How does a small protein grip a helical surface that is partly greasy and partly charged? The target, a GIY-YIG domain-containing protein from Flavobacteriaceae, offers leucine, alanine and tyrosine side chains among lysines, arginines and other polar groups. A binder must cover the nonpolar parts without stranding polar groups away from water.

Target sequence: MKDANIASASKTKTYNKVQKEIKKWMRKNSFLITKNARWYVGITNDPSRRKREHKNKNNIQCLYWKTWNMKSVRLSLALETHFHNKGLLDKDLKGGYDRKTSKHIYVYKKFPTLINKLK

Starting binder, a 66-residue minibinder: DLIDEFIYRLLALPDDDQMTGIRILRRVRARGGSSIADLRAASAGHPQVLAVVDQLEAYKARREAQ

Predicted structure:
Amino acid sequence: MKDANIASASKTKTYNKVQKEIKKWMRKNSFLITKNARWYVGITNDPSRRKREHKNKNNIQCLYWKTWNMKSVRLSLALETHFHNKGLLDKDLKGGYDRKTSKHIYVYKKFPTLINKLK
Amino acid sequence: DLIDEFIYRLLALPDDDQMTGIRILRRVRARGGSSIADLRAASAGHPQVLAVVDQLEAYKARREAQ
């Protein structure tokens, strides 16, 4: 694989590859008892920290958590925007978080802890 | 769809214009916009992004002619 100094063709290739891998991951994990649970997509500079934040700050237990290193904030933002346009935005998270260093994209489903969230 | 095509075409721009275009799109979508007119209005003052809007309009016209 050529490095990040390659022209826009390389950027398009990475974007397409990760988009396809995300869709494949979602299809693989959309059967069984989680079939109707919604997928959510976000970006971060530190996937482990972000997963912990979802649990600790928003009481979100993430199922089928998977991340990809886009190597580029532009690519991660572009791909996040693509999936958010499809409705995969988690409205329960704080908005307005624009990461200058968020080069990773992640996906997850929420574990249904609705009883605990509705008190 | 139209938004996906816009994103894809933005990836061909130089990095700064690409980032500008993505931020414009996010702002348009946050307001519920999705049309060529919405994108064009939001892209005022950004010639490279406006060029992508022109390309997108041509793409839409070709698709509708089928």

The binder meets this surface mainly with its first two helices. Each round makes one mutation in the best design so far, called the incumbent. All structures and outcomes here come from a structural model, so they are plausible predictions that no experiment has checked.

## Round 1: I3Y

What happens when I3Y puts an aromatic ring near the start of the binder's first helix?

Result: The modelled interface deteriorates. Isoleucine rests against target N85, whereas tyrosine only grazes it, suggesting that the compact branched side chain fits better. Binder D15 and D16 gain contacts with target R74, but binder Q18 loses its hydrogen bond to that arginine.

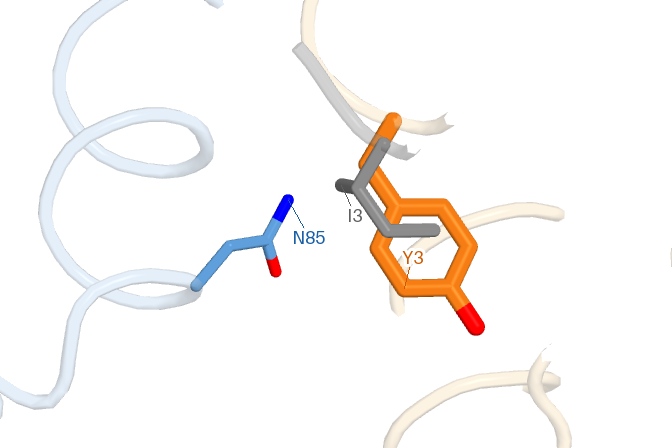
The I3Y mutation beside target N85, with the old side chain gray, the new one orange and target residues blue. Only one of the repeated predictions is pictured each time, with dashes for its possible hydrogen bonds; the text goes by what most predictions agree on, which may be fewer bonds.

## Round 2: D4E

Does it matter if D4E lengthens the neighboring acid by one carbon?

Result: Predicted binding is essentially unchanged, and the incumbent stays. Aspartate forms a hydrogen bond with target H82 and a salt bridge with K86. Glutamate keeps the bridge and leans against H82 without the hydrogen bond, apparently an even trade.

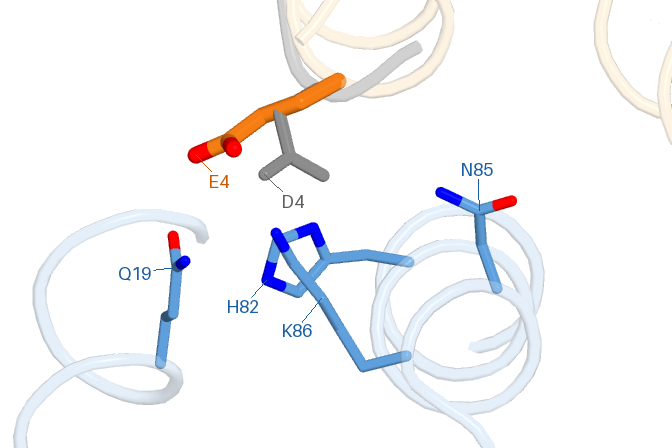
D4E with target Q19, H82, N85 and K86.

## Round 3: D4Q

And if D4Q places a neutral amide there?

Result: This variant is predicted to bind more weakly. Glutamine touches target H82, as glutamate does, but cannot form the salt bridge with K86. Since the two side chains are nearly the same shape, the comparison points to negative charge as the useful feature in this pose.

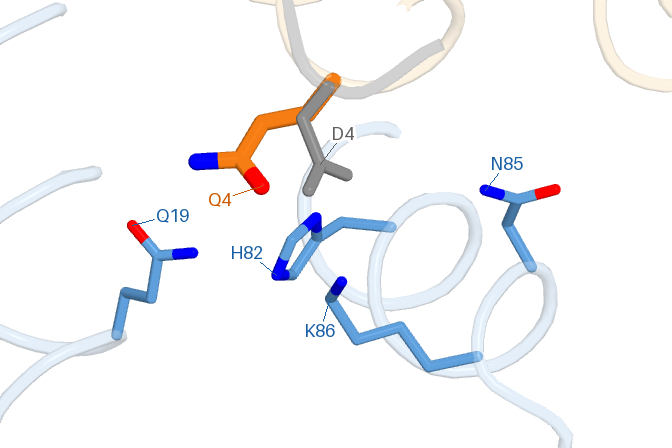
D4Q with target Q19, H82, N85 and K86.

## Round 4: L25M

How does the binder's second helix respond to L25M, which exchanges one hydrophobic residue for another?

Result: The mutation is computed to be strongly unfavorable. Leucine lies against target T81, but with methionine the model finds no reliable arrangement of the complex. Leucine's branched shape may support the helix or its fit, though that contact alone does not explain so large an effect.

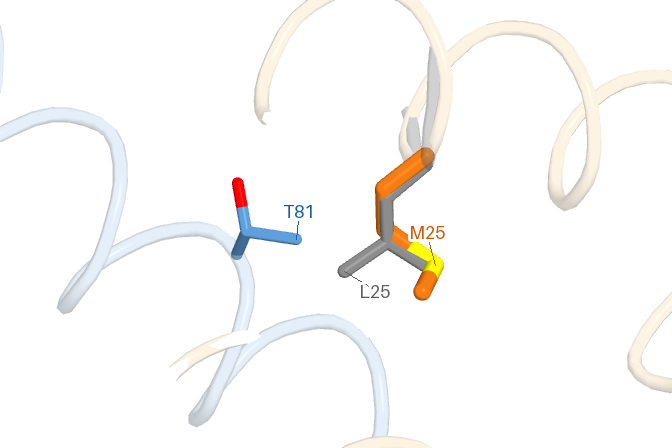
L25M with target T81.

## Round 5: L11I

What does L11I do by moving a branch point closer to the backbone in the first helix?

Result: It yields a poorer predicted binder. Leucine touches target Y15. Isoleucine keeps that contact and also reaches target K11, with which it forms a backbone hydrogen bond. These contacts do not account for the decline, a reminder that touching more residues need not mean fitting better.

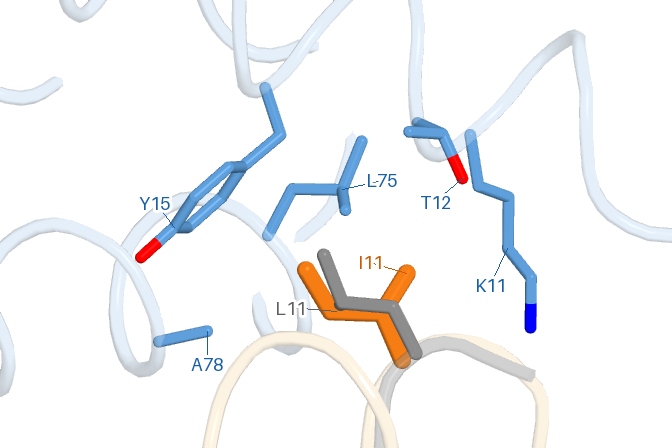
L11I with target K11, T12, Y15, L75 and A78.

## Round 6: Y8F

What follows when Y8F removes a hydroxyl from the first helix?

Result: The change is predicted to diminish binding. Both rings contact target T12, but only tyrosine can form the hydrogen bond to N16. Binder Q18 also loses its hydrogen bond to target R74. A wholly nonpolar side chain may be a poor match for these polar neighbors.

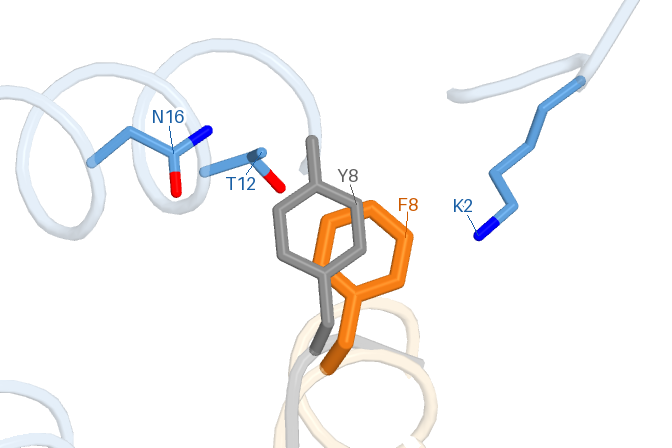
Y8F with target K2, T12 and N16.

## Round 7: L11R

How does the interface take L11R, which replaces a hydrocarbon with a long, positively charged side chain?

Result: The modelled interface deteriorates sharply. Leucine's contact with target Y15 gives way to a complex the model cannot place with confidence. Arginine is costly to shield from water, and the nearby target K11 and R74 carry the same charge, so either burial or repulsion could be responsible.

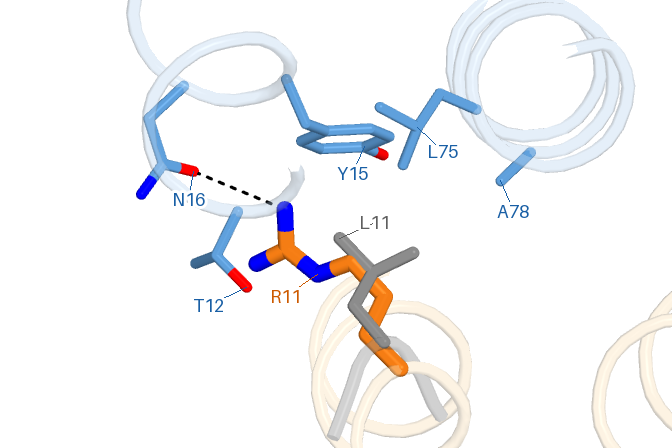
L11R with target T12, Y15, N16, L75 and A78.

## Round 8: D15Y

What about D15Y, which trades an acid for a ring at the start of the second helix?

Result: The variant is a far poorer predicted binder. Aspartate forms salt bridges with target K11 and R74; with tyrosine, no dependable binding geometry emerges. The mutation removes charge and adds bulk together, so this round alone cannot separate the two, though the ring may simply be hard to accommodate.

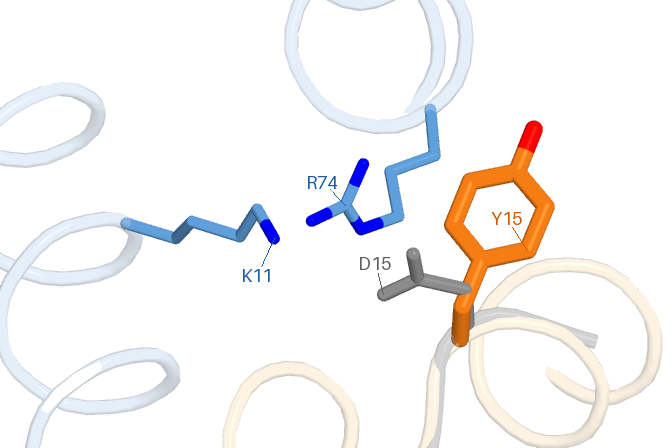
Binder mutation D15Y with target K11 and R74.

## Round 9: R23K

Does R23K, a swap between basic residues in the second helix, make a difference?

Result: The computed outcome is about the same, and the incumbent is retained. Neither side chain makes a lasting contact with the target. With the charge preserved and no interaction to lose, the similar outcome makes chemical sense.

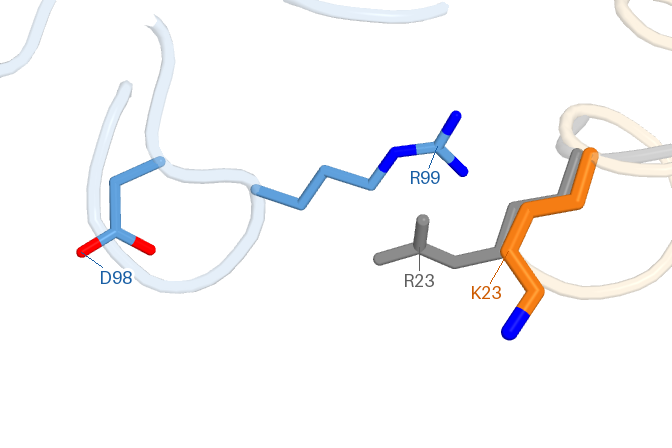
R23K with target D98 and R99.

## Round 10: I3M

Back in the first helix, how does the flexible, unbranched side chain of I3M fare?

Result: It is computed to be unfavorable. Methionine, like tyrosine earlier, keeps only a glancing contact with target N85. Binder D4 settles against target H82, but binder Q18 loses its hold on target R74. Both replacements suggest that isoleucine's shape helps seat this end of the binder.

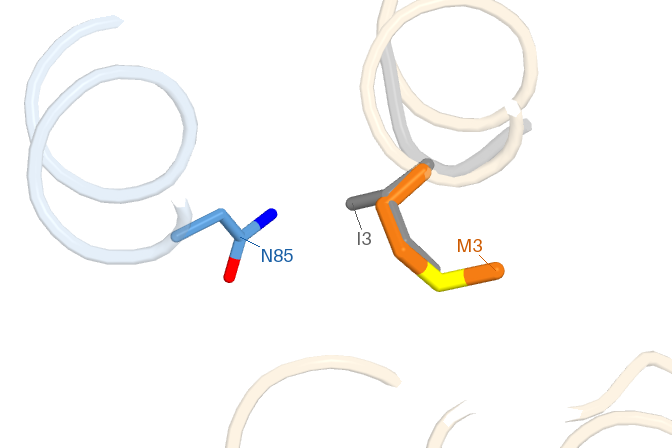
I3M with target N85.

## Round 11: Q18F

What happens when Q18F replaces an amide in the second helix with a nonpolar ring?

Result: The modelled interface improves, and Q18F enters the incumbent. Glutamine touches target R74 and forms a hydrogen bond with it. Phenylalanine gives up that bond but lies against both R74 and A78. Arginine's hydrocarbon stem and flat tip can make good partners for a ring, as can alanine's methyl group.

The surroundings shift too. Binder L11 now reaches target L75 and A78 and forms a backbone hydrogen bond with R74. Binder I7 loses contact with target Y15, and binder D15 loses its bridge to target K11. The gain plausibly comes from a more continuous hydrophobic patch around A78.

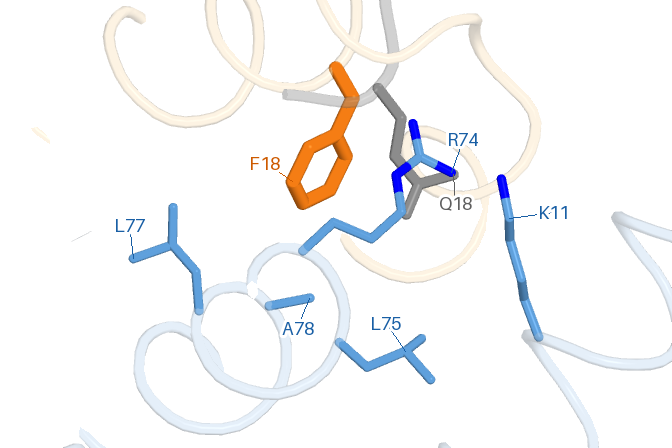
Q18F with target K11, R74, L75, L77 and A78.

## Round 12: I7R

With F18 in place, what does I7R do in the middle of the first helix?

Result: It is predicted to diminish binding severely. Isoleucine nestles among target A78, T81 and H82, whereas the arginine variant has no well-defined docking position. A long, charged side chain probably cannot fit this snug spot or find enough water there.

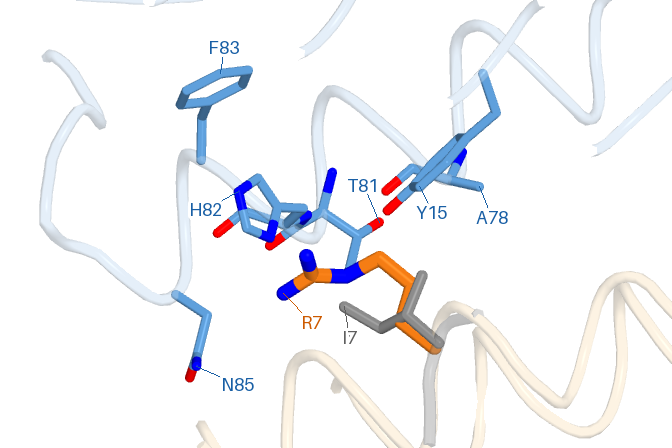
I7R, with the variant laid onto the incumbent's pose, beside target Y15, A78, T81, H82, F83 and N85.

## Round 13: D15V

What if D15V substitutes a small nonpolar residue for the acid in the second helix?

Result: Predicted binding holds roughly level, so D15 stays. The salt bridge to target R74 disappears and valine hardly reaches that residue, while binder F18 gains contact with target L77. The bridge looks dispensable in this setting. Bulk thus becomes a likelier explanation for the tyrosine result, although that round used a different incumbent.

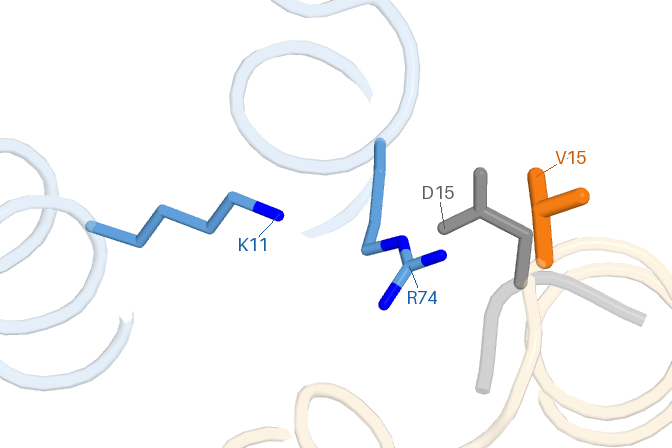
D15V with target K11 and R74.

## Round 14: I22E

How does I22E, which puts an acid midway along the second helix, suit a target rich in basic residues?

Result: The variant is predicted to bind much more weakly. Isoleucine covers target L77 and T81; glutamate keeps the L77 contact and forms a salt bridge with R99. Elsewhere, the bridges from binder D1 to target K86 and from binder R26 to target E80 vanish, as does binder I7's contact with target H82. The new ion pair apparently cannot repay the cost of a charge on this hydrophobic patch.

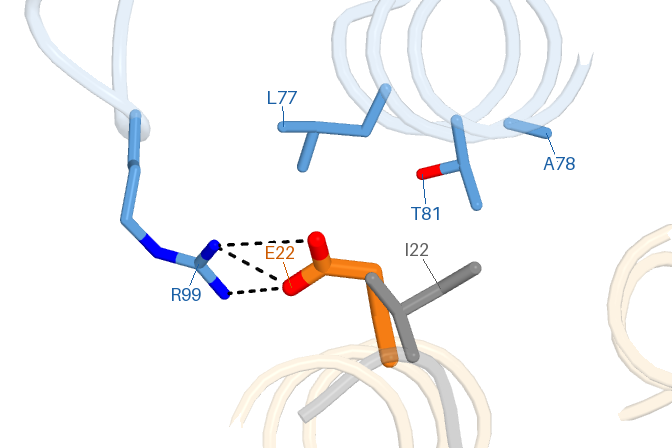
I22E with target L77, A78, T81 and R99.

## Round 15: Y8R

What comes of Y8R, which exchanges a ring in the first helix for a flexible, charged side chain?

Result: The mutation is predicted to boost binding, and the incumbent now carries Q18F/Y8R. In the preceding incumbent, tyrosine touches target T12 and Y15 and no longer bonds to N16. Arginine touches the same residues, so the visible changes lie elsewhere.

Binder D4 gains hydrogen bonds to target Y15 and Q19 while giving up its bridge to K86, and binder I7 regains contact with target Y15. Arginine may let the helix settle more closely. Alongside the phenylalanine result, this suggests that position 8 suits a nonpolar stem with a polar tip.

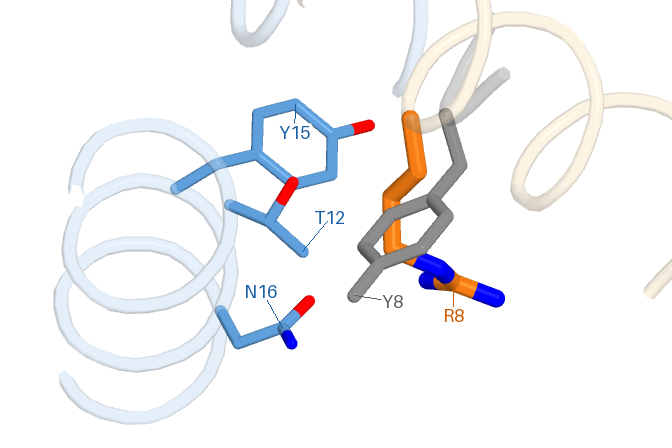
Y8R with target T12, Y15 and N16.

## Round 16: I7N

How does I7N, polar but uncharged and similar in size to isoleucine, change the picture?

Result: The modelled interface deteriorates greatly. Isoleucine's close fit against target Y15, A78, T81 and H82 is replaced by hydrogen bonds to Y15 and the A78 backbone. Binder R29 gains a bond to the target N85 backbone, but binder D4 loses its bonds to target Y15 and Q19, and binder R8 leaves target T12. Taken with the arginine result, this implies that position 7 needs hydrophobic packing.

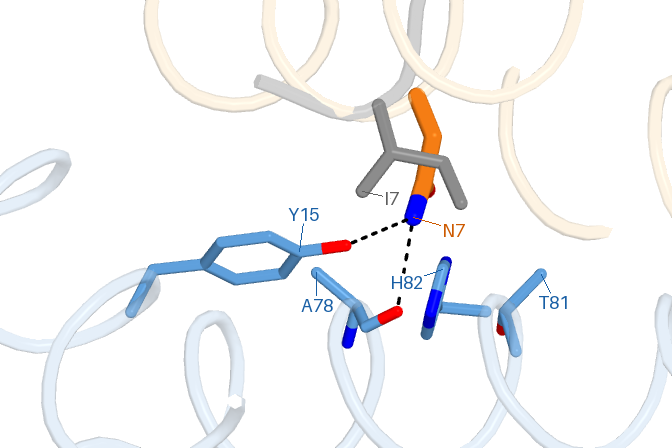
I7N with target Y15, A78, T81 and H82.

## Round 17: L11I

What does L11I do now that the binder carries Q18F/Y8R?

Result: The prediction shows no clear change, and leucine stays. Both side chains contact target Y15, L75 and A78, and both residues form the backbone hydrogen bond with R74, although isoleucine loses the packing against that arginine. The same mutation is unfavorable in the starting design, so its cost appears to depend on its surroundings.

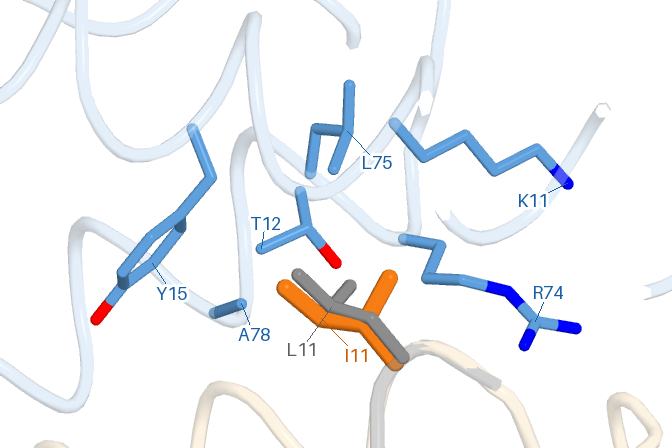
L11I with target K11, T12, Y15, R74, L75 and A78.

## What the target wants

The best design overall carries Y8R/Q18F. It is a far better predicted binder than the start, and the model is confident in its interface.

Final sequence: DLIDEFIRRLLALPDDDFMTGIRILRRVRARGGSSIADLRAASAGHPQVLAVVDQLEAYKARREAQ

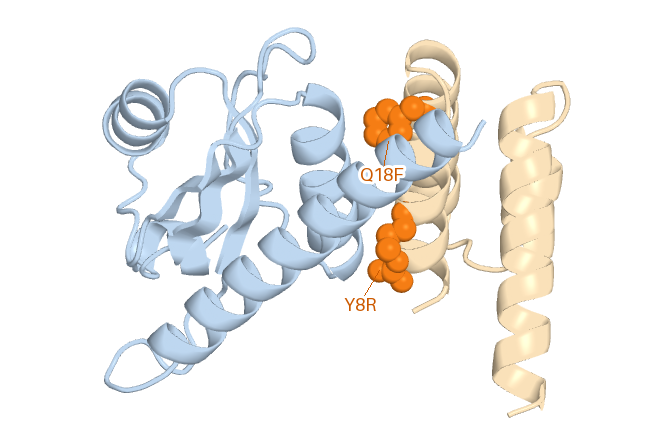
The final complex, with the target pale blue, the binder pale orange and the side chains that differ from the start as orange spheres.

The predictions favor a hydrophobic center, with binder I7, L11, F18, I22 and L25 covering target Y15, L75, L77, A78 and T81. Positions 7, 11 and 22 call for aliphatic side chains, and position 18 favors an aromatic ring against target R74 and A78. Shape also counts: leucine is preferred to methionine at 25, and isoleucine to either tested replacement at 3.

Around that center, the model favors an acid at binder position 4, arginine at 8 beside target T12 and Y15, and a small side chain at 15. Binder D1, R26 and R29 make polar contacts with target K86, E80 and N85 respectively, though no round mutates them.

The predictions argue against a bulky ring at binder position 15, charge at 7, 11 or 22, and a polar amide at 7, even when the replacement offers a new salt bridge or hydrogen bond.